# Redesigning a nanobody against a DUF892 family protein

The target was a DUF892 family protein from a Chloroflexota bacterium.

Target sequence: MGTKTDASKLIRDLGRVLPLLARDAMAAAMAAGTLPGPEGVAMAPQLRAVAAEETRDVESVAARIASLGGSPSLGLEALEAPRTRRASLKWLAKMQRESIDALVEAIPADADDAEGEATEHLLEHLISRKRDTVEILERAGR

Starting nanobody, numbered sequentially along the chain: QVQLQESGGGLVQPGGSLRLSCAASGTSSLSDLVGWYRQAPGKERELVASIFGDGRTTYAESVEGRFTISRDNVKNTLYLQMNSLKPEDTAMYYCRDFDTRSWGQGTQVTVSS

All structures were computed, as was every verdict on whether a change strengthened, weakened or preserved binding; nothing was measured.

## Round 1: F52E

In silico, F52E lowered affinity relative to the parent, the best design so far, which here was the starting nanobody. The replacement exchanged an aromatic ring in the binder's CDR2 for a negatively charged carboxylate. Neither molecule could be placed reliably on the target, so there were no trustworthy contacts to explain the result.

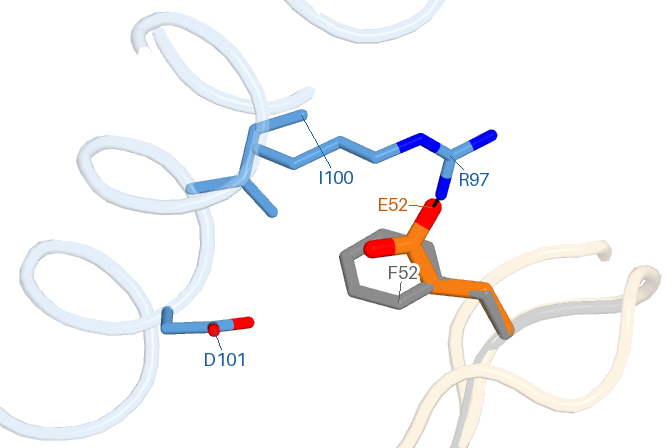
F52E near target Arg97, Ile100 and Asp101, with the parent overlaid on the variant's pose; in all close-ups the old side chain is gray, the new one orange and target residues blue. In every panel, a dashed line is a polar contact in that particular model; the discussion ignores those that don't recur across predictions.

## Round 2: S50T

The predicted effect of S50T was weaker binding. Threonine kept the hydroxyl of the binder's Ser50, in CDR2, and added a methyl group. The binding position was uncertain both before and after, leaving the cause unknown.

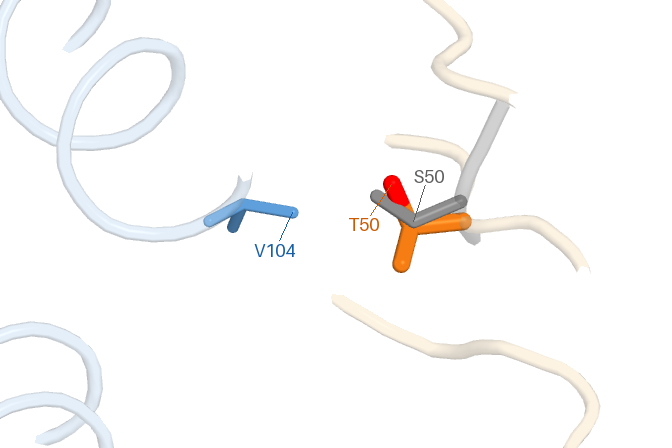
S50T beside target Val104.

## Round 3: F98P

With F98P in place, the parent was expected to remain the better binder. Proline removed an aromatic ring from CDR3 and restricted the backbone. Either change could have mattered, but without a dependable model of the complex they could not be told apart.

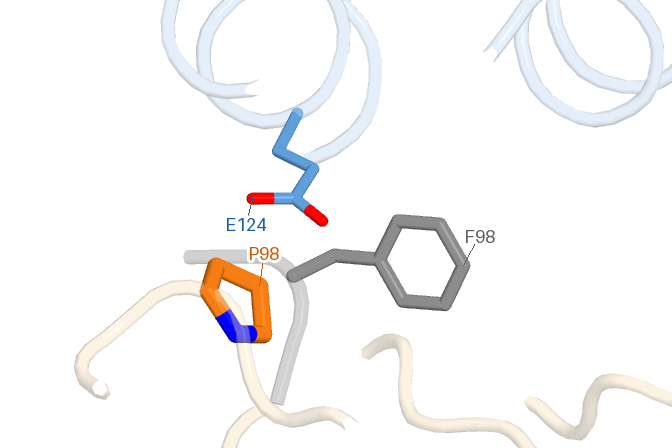
F98P near target Glu124, with the parent overlaid on the variant's pose.

## Round 4: S50Q

The S50Q variant was predicted to bind more weakly than the parent. Glutamine offered a longer polar side chain in CDR2, yet the nanobody still found no convincing position. Both larger residues tried here had fared worse than serine, which hinted at a preference for a small side chain.

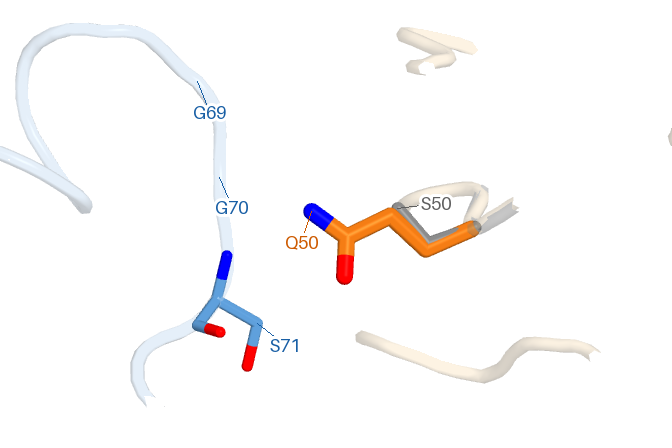
S50Q near target Gly69, Gly70 and Ser71, with the parent overlaid on the variant's pose.

## Round 5: D54N/R101I

Carrying D54N/R101I, the binder formed a weaker modelled interaction than the parent did. The pair removed a negative charge from CDR2 and a positive one from CDR3. The complex remained ill defined, and neither replacement could be singled out as the cause.

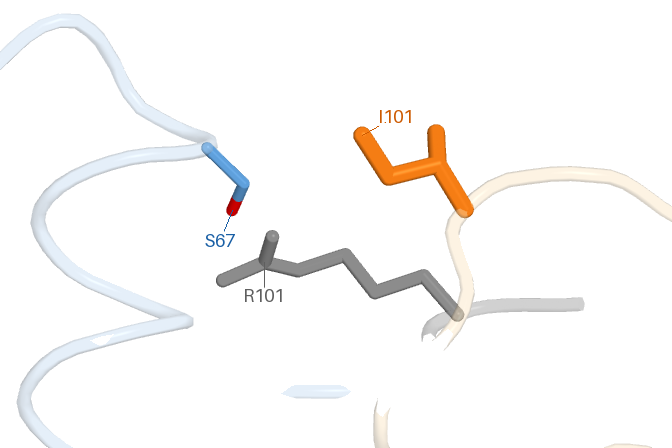
R101I near target Ser67, with the parent overlaid on the variant's pose.

## Round 6: F52D/F98L

After F52D/F98L, predicted affinity worsened. The binder lost aromatic rings from both CDR2 and CDR3, in exchange for a short acid and a branched aliphatic side chain. Once more, no reliable contacts were available to explain the drop.

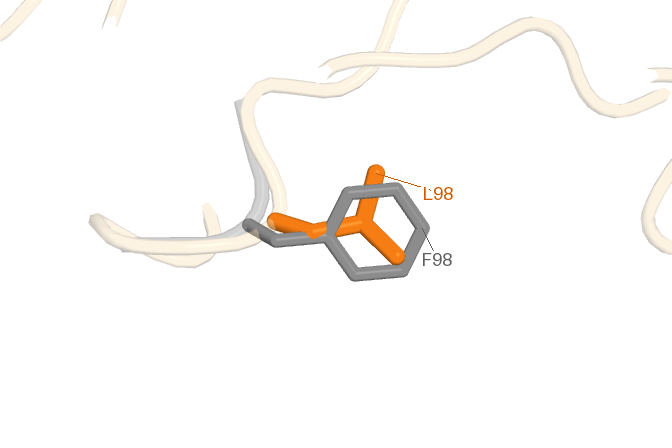
F98L, with the parent overlaid on the variant's pose and no target residue close enough to draw.

## Round 7: R101L

In silico, R101L reduced affinity for the target, and the binding position stayed unresolved. Both variants that traded the binder's CDR3 Arg101 for a hydrophobic residue had now lost ground. This one isolated the position, suggesting that the arginine was useful. The starting nanobody remained the parent.

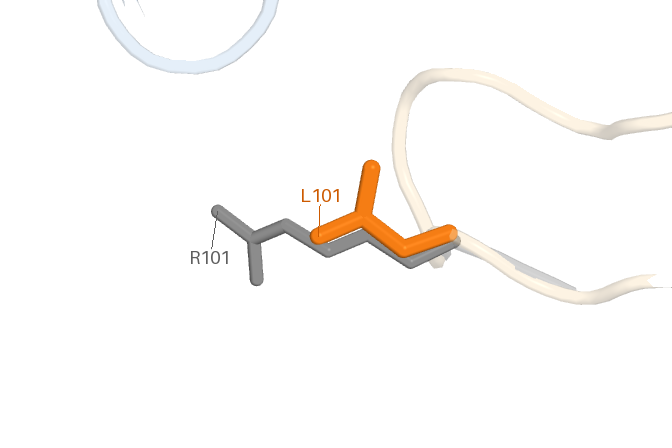
R101L, with the parent overlaid on the variant's pose and no target residue close enough to draw.

## Round 8: R56D

The predicted effect of R56D was much stronger binding, and the variant became the new parent. With this charge reversal in CDR2, the nanobody settled into a well-defined position, where its Asp56 formed salt bridges with target Arg97 and Arg131.

Those helical arginines made a positively charged patch. An arginine on the binder would presumably have been repelled there, whereas aspartate complemented it. This round alone could not separate the benefit of removing the positive charge from that of adding a negative one.

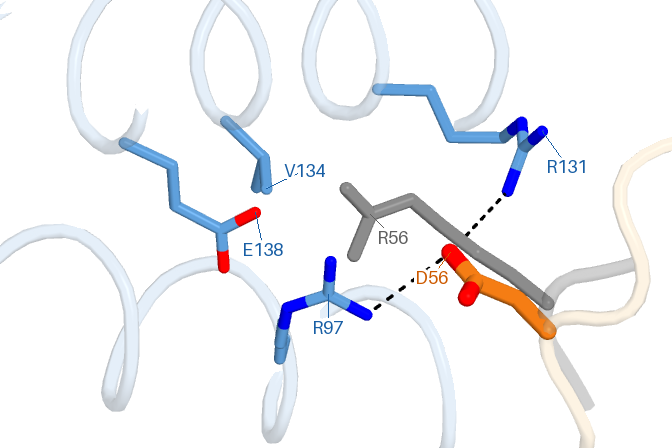
R56D with target Arg97, Arg131, Val134 and Glu138.

## Round 9: L30I/F52W

With L30I/F52W, the parent was expected to stay ahead. Binder position 30, in CDR1, made no lasting target contact as either leucine or isoleucine. In CDR2, Phe52 had rested against target Ile127 and Arg131, but the larger Trp52 lay against Arg97 and Ile100 and hydrogen-bonded to Asp101.

The whole nanobody shifted. Its Asp54 and Asp56 lost their salt bridges to target Arg131, and its Glu44 left target Lys9. In return, binder Asp54 paired with target Arg97, binder Arg96 paired with target Glu124, and binder Tyr37 hydrogen-bonded to the backbone of target Val104. These new contacts apparently did not make up for the old ones, although the loss could not be assigned to either replacement alone.

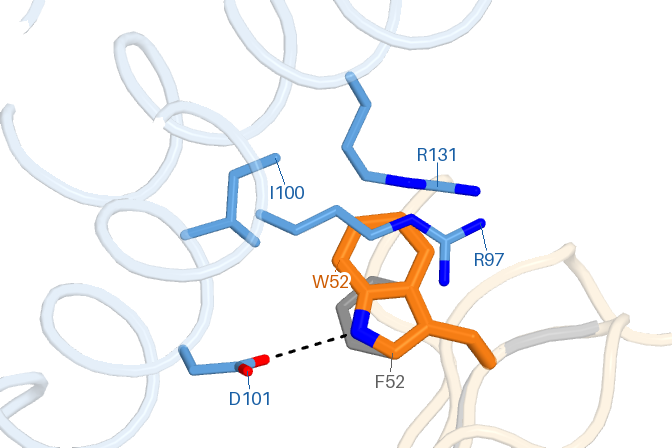
F52W with target Arg97, Ile100, Asp101 and Arg131, the parent overlaid on the variant's pose.

## Round 10: F52W/F98Y

The F52W/F98Y variant was predicted to bind far more weakly than the parent. Previously, the binder's Phe52 had lain against target Ile127 and Arg131, and its Phe98 against target Ile107. With both aromatic side chains enlarged, the nanobody no longer docked reliably. Tryptophan at 52 was common to this setback and the previous one, but in each case it had come with another replacement.

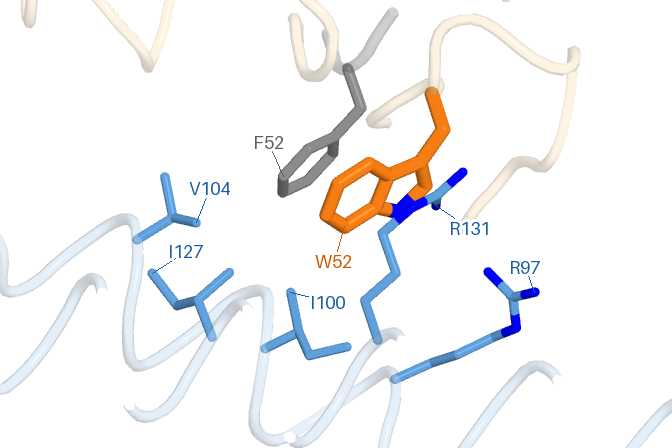
F52W with target Arg97, Ile100, Val104, Ile127 and Arg131.

## Round 11: L33F/F98Y

Carrying L33F/F98Y, the binder formed a stronger modelled interaction than the parent, and both replacements were carried forward. In CDR1, Leu33 had touched target Val104, while Phe33 reached both Val104 and Ile107. In CDR3, Tyr98 kept the contact with target Ile107 that phenylalanine had made. Elsewhere, binder Thr58 gained contact with target Val104, and binder Arg96 lost its hydrogen bond to the backbone of target Pro108.

Fuller coverage of the hydrophobic Val104 and Ile107 patch was a plausible reason for the gain, though the credit belonged to the pair. The result also showed that tyrosine at 98 could be accommodated in this setting.

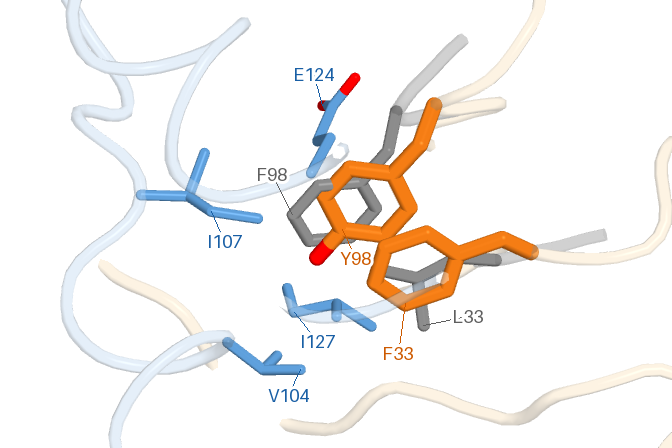
L33F/F98Y with target Val104, Ile107, Glu124 and Ile127.

## Round 12: F52K

After F52K, predicted affinity worsened sharply. The binder's ring had sat against target Ile127 and Arg131, and with lysine in its place the binding position became uncertain. Lysine probably lacked the broad nonpolar face this site favored, and it would also have brought a positive charge close to target Arg131.

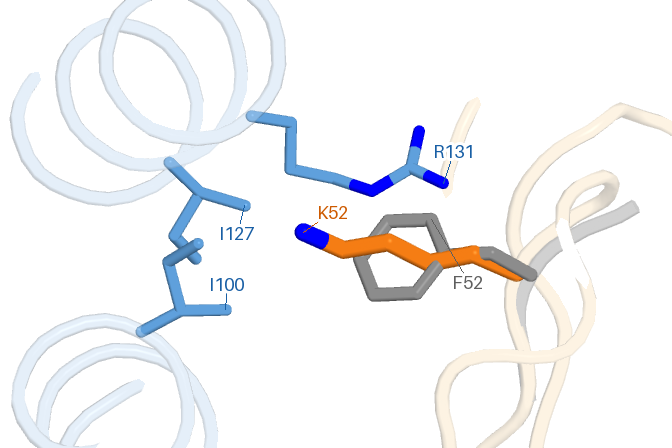
F52K with target Ile100, Ile127 and Arg131, the variant overlaid on the parent's pose.

## Round 13: D56Q/T58V

In silico, D56Q/T58V left affinity about the same, and the parent was retained. Both replacements lay in CDR2. Asp56 had formed a salt bridge with target Arg97, whereas Gln56 only grazed target Arg97, Ile100 and Arg131. Val58 kept threonine's contacts with target Asp101 and Val104 but, having no hydroxyl, lost the hydrogen bond to Asp101.

Polar contacts at an interface often contribute less than expected, because the groups must give up water to form them. The tolerance of neutral glutamine suggested that much of the gain in round 8 had come from removing the binder's arginine.

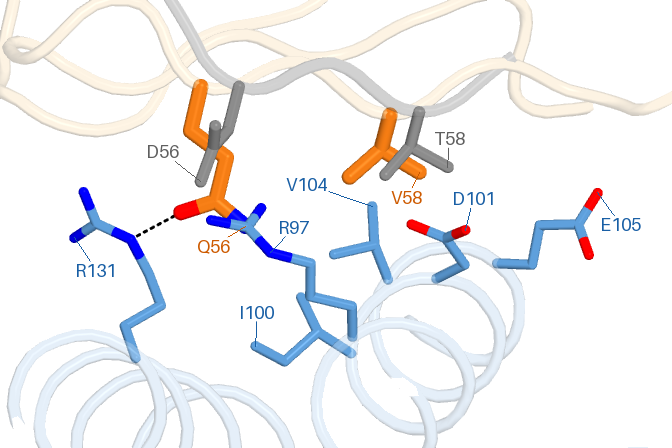
D56Q/T58V with target Arg97, Ile100, Asp101, Val104, Glu105 and Arg131.

## Round 14: D99K

The computed effect of D99K was stronger binding, and this variant became the parent. Position 99, in CDR3, made no persistent target contact as either aspartate or lysine. Nearby, however, binder Arg96 regained its hydrogen bond to the backbone of target Pro108.

The effect therefore seemed indirect. Lysine may have altered the shape of the loop, or its charge may have better suited a target surface bearing Glu117, Glu120 and Glu124. The contacts did not settle the matter.

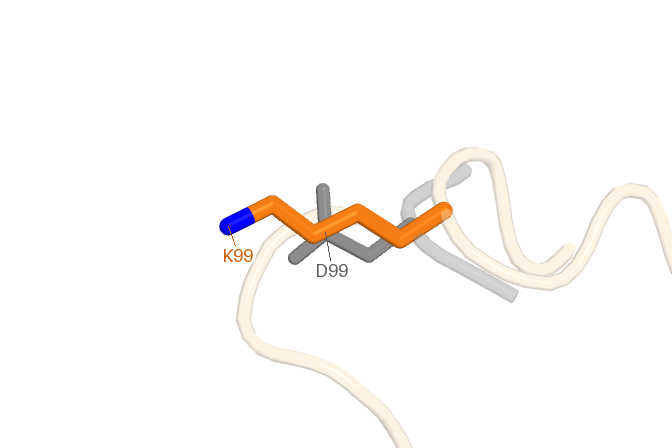
D99K, with no target residue close enough to draw.

## Round 15: T58V

With T58V alone, the variant was expected roughly to match the parent, and it was not carried forward. As in round 13, valine stayed against target Asp101 and Val104 while giving up the hydrogen bond to Asp101. Threonine and valine have nearly the same branched shape, so fit probably mattered more here than the hydroxyl. The result also made it less likely that valine had masked a large penalty from D56Q.

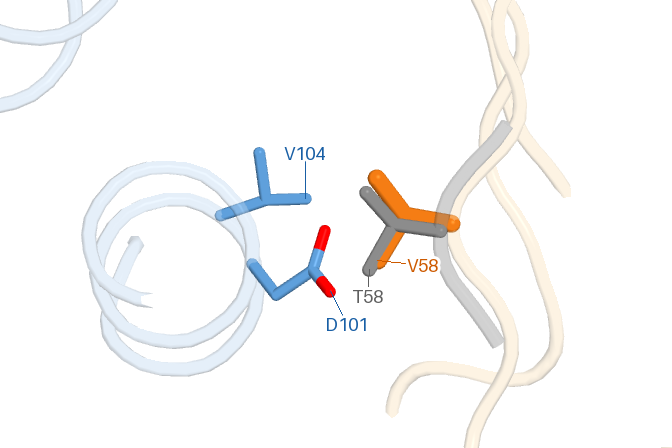
T58V with target Asp101 and Val104.

## Round 16: F52R

The F52R variant was predicted to bind far more weakly than the parent. Phenylalanine's contacts with target Ile127 and Arg131 gave way to a complex that could not be modelled with confidence. Although arginine has a flat end group, it behaved like lysine, consistent with a site that favored a nonpolar ring and disfavored positive charge.

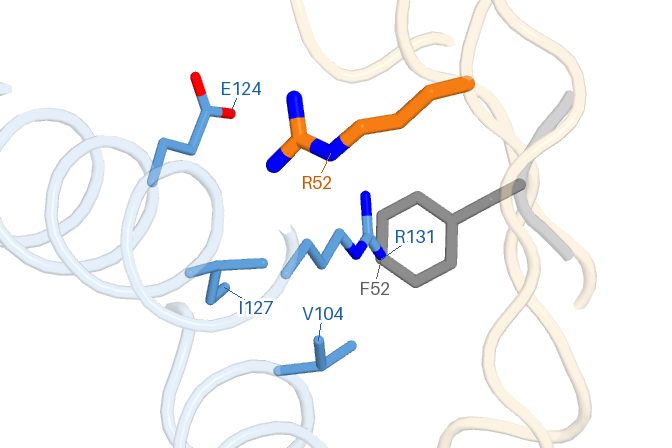
F52R with target Val104, Glu124, Ile127 and Arg131.

## Round 17: F52W

Carrying F52W alone, the binder formed a modelled interaction about as strong as the parent's, so phenylalanine stayed. Trp52 preserved the contacts with target Ile127 and Arg131 and extended to Val104. Meanwhile, binder Thr58 lost its contacts with target Asp101 and Val104, including the hydrogen bond, so gains and losses may have cancelled.

Tryptophan had fared worse in rounds 9 and 10. Compared with the round 10 variant, this one differed only by Phe33 and Lys99, suggesting that tolerance of the larger ring depended on the rest of the binder.

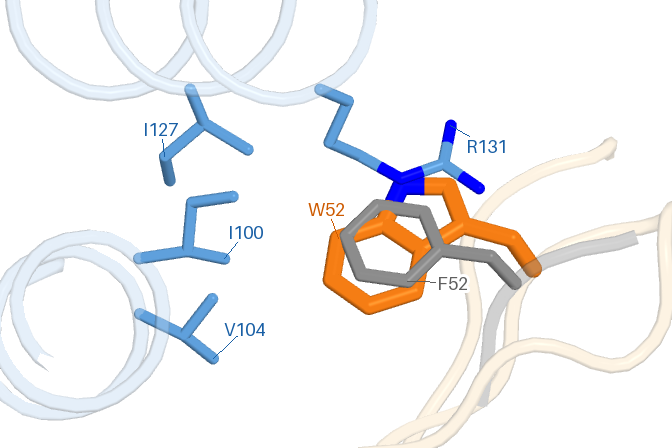
F52W with target Ile100, Val104, Ile127 and Arg131.

## Round 18: F52M

After F52M, predicted affinity fell steeply. Methionine still touched target Arg131 but lost phenylalanine's contact with Ile127, and binder Arg96 lost its hydrogen bond to the backbone of target Pro108. Because methionine is uncharged and hydrophobic, this result suggested that position 52 needed the breadth and rigidity of a ring as well as nonpolar character.

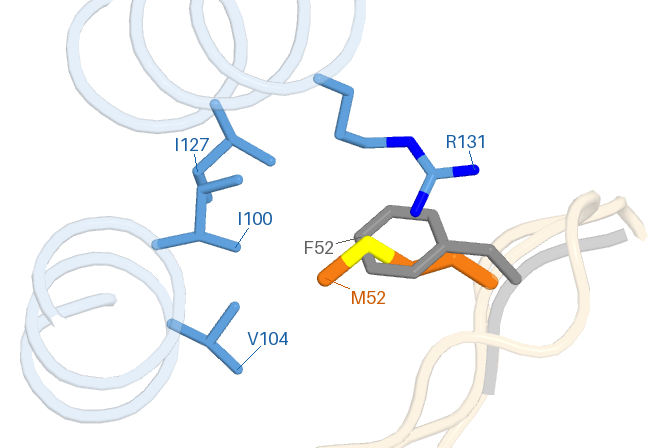
F52M with target Ile100, Val104, Ile127 and Arg131.

## What this target wants from a binder

The best design overall came from round 14 and carried L33F/R56D/F98Y/D99K. It was predicted to bind far better than the starting nanobody, with a confidently modelled interface.

Final sequence: QVQLQESGGGLVQPGGSLRLSCAASGTSSLSDFVGWYRQAPGKERELVASIFGDGDTTYAESVEGRFTISRDNVKNTLYLQMNSLKPEDTAMYYCRDYKTRSWGQGTQVTVSS

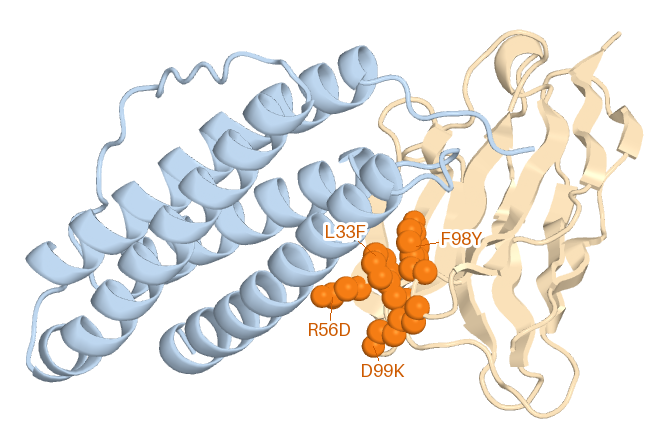
The final complex, with the target pale blue, the binder pale orange and side chains that differ from the start shown as orange spheres.

The predictions favored aromatic side chains over the target's hydrophobic residues. Binder Phe33 and Tyr98 together covered target Val104 and Ile107, while Phe52 lay against target Ile127 and Arg131. At binder position 58, either threonine or valine fitted against target Asp101 and Val104.

Around that core, the models favored complementary charge. Binder Asp54 paired with target Arg131, and Asp56 with target Arg97 and Arg131, although neutral glutamine was tolerated at 56. In CDR3, Arg96 and Arg101 formed salt bridges with target Glu120, and Arg96 also hydrogen-bonded to the backbone of target Pro108. Lysine was preferred to aspartate at binder position 99 despite making no steady contact.

The framework contributed too, though its role was not tested by replacement. Binder Tyr37, Arg45 and Trp103 met target Ala109, and Leu47 lay against target Val104 and Glu105. Binder Glu44 touched target Lys9 but sat near the like-charged Asp6.

Above all, the predictions argued against positive charge at binder positions 52 and 56, facing the target's arginines, and against losing the ring at 52, where even tryptophan at best matched phenylalanine. More tentatively, since the evidence came from poorly defined complexes, they disfavored enlarging the binder's Ser50, placing proline at 98 or making Arg101 hydrophobic.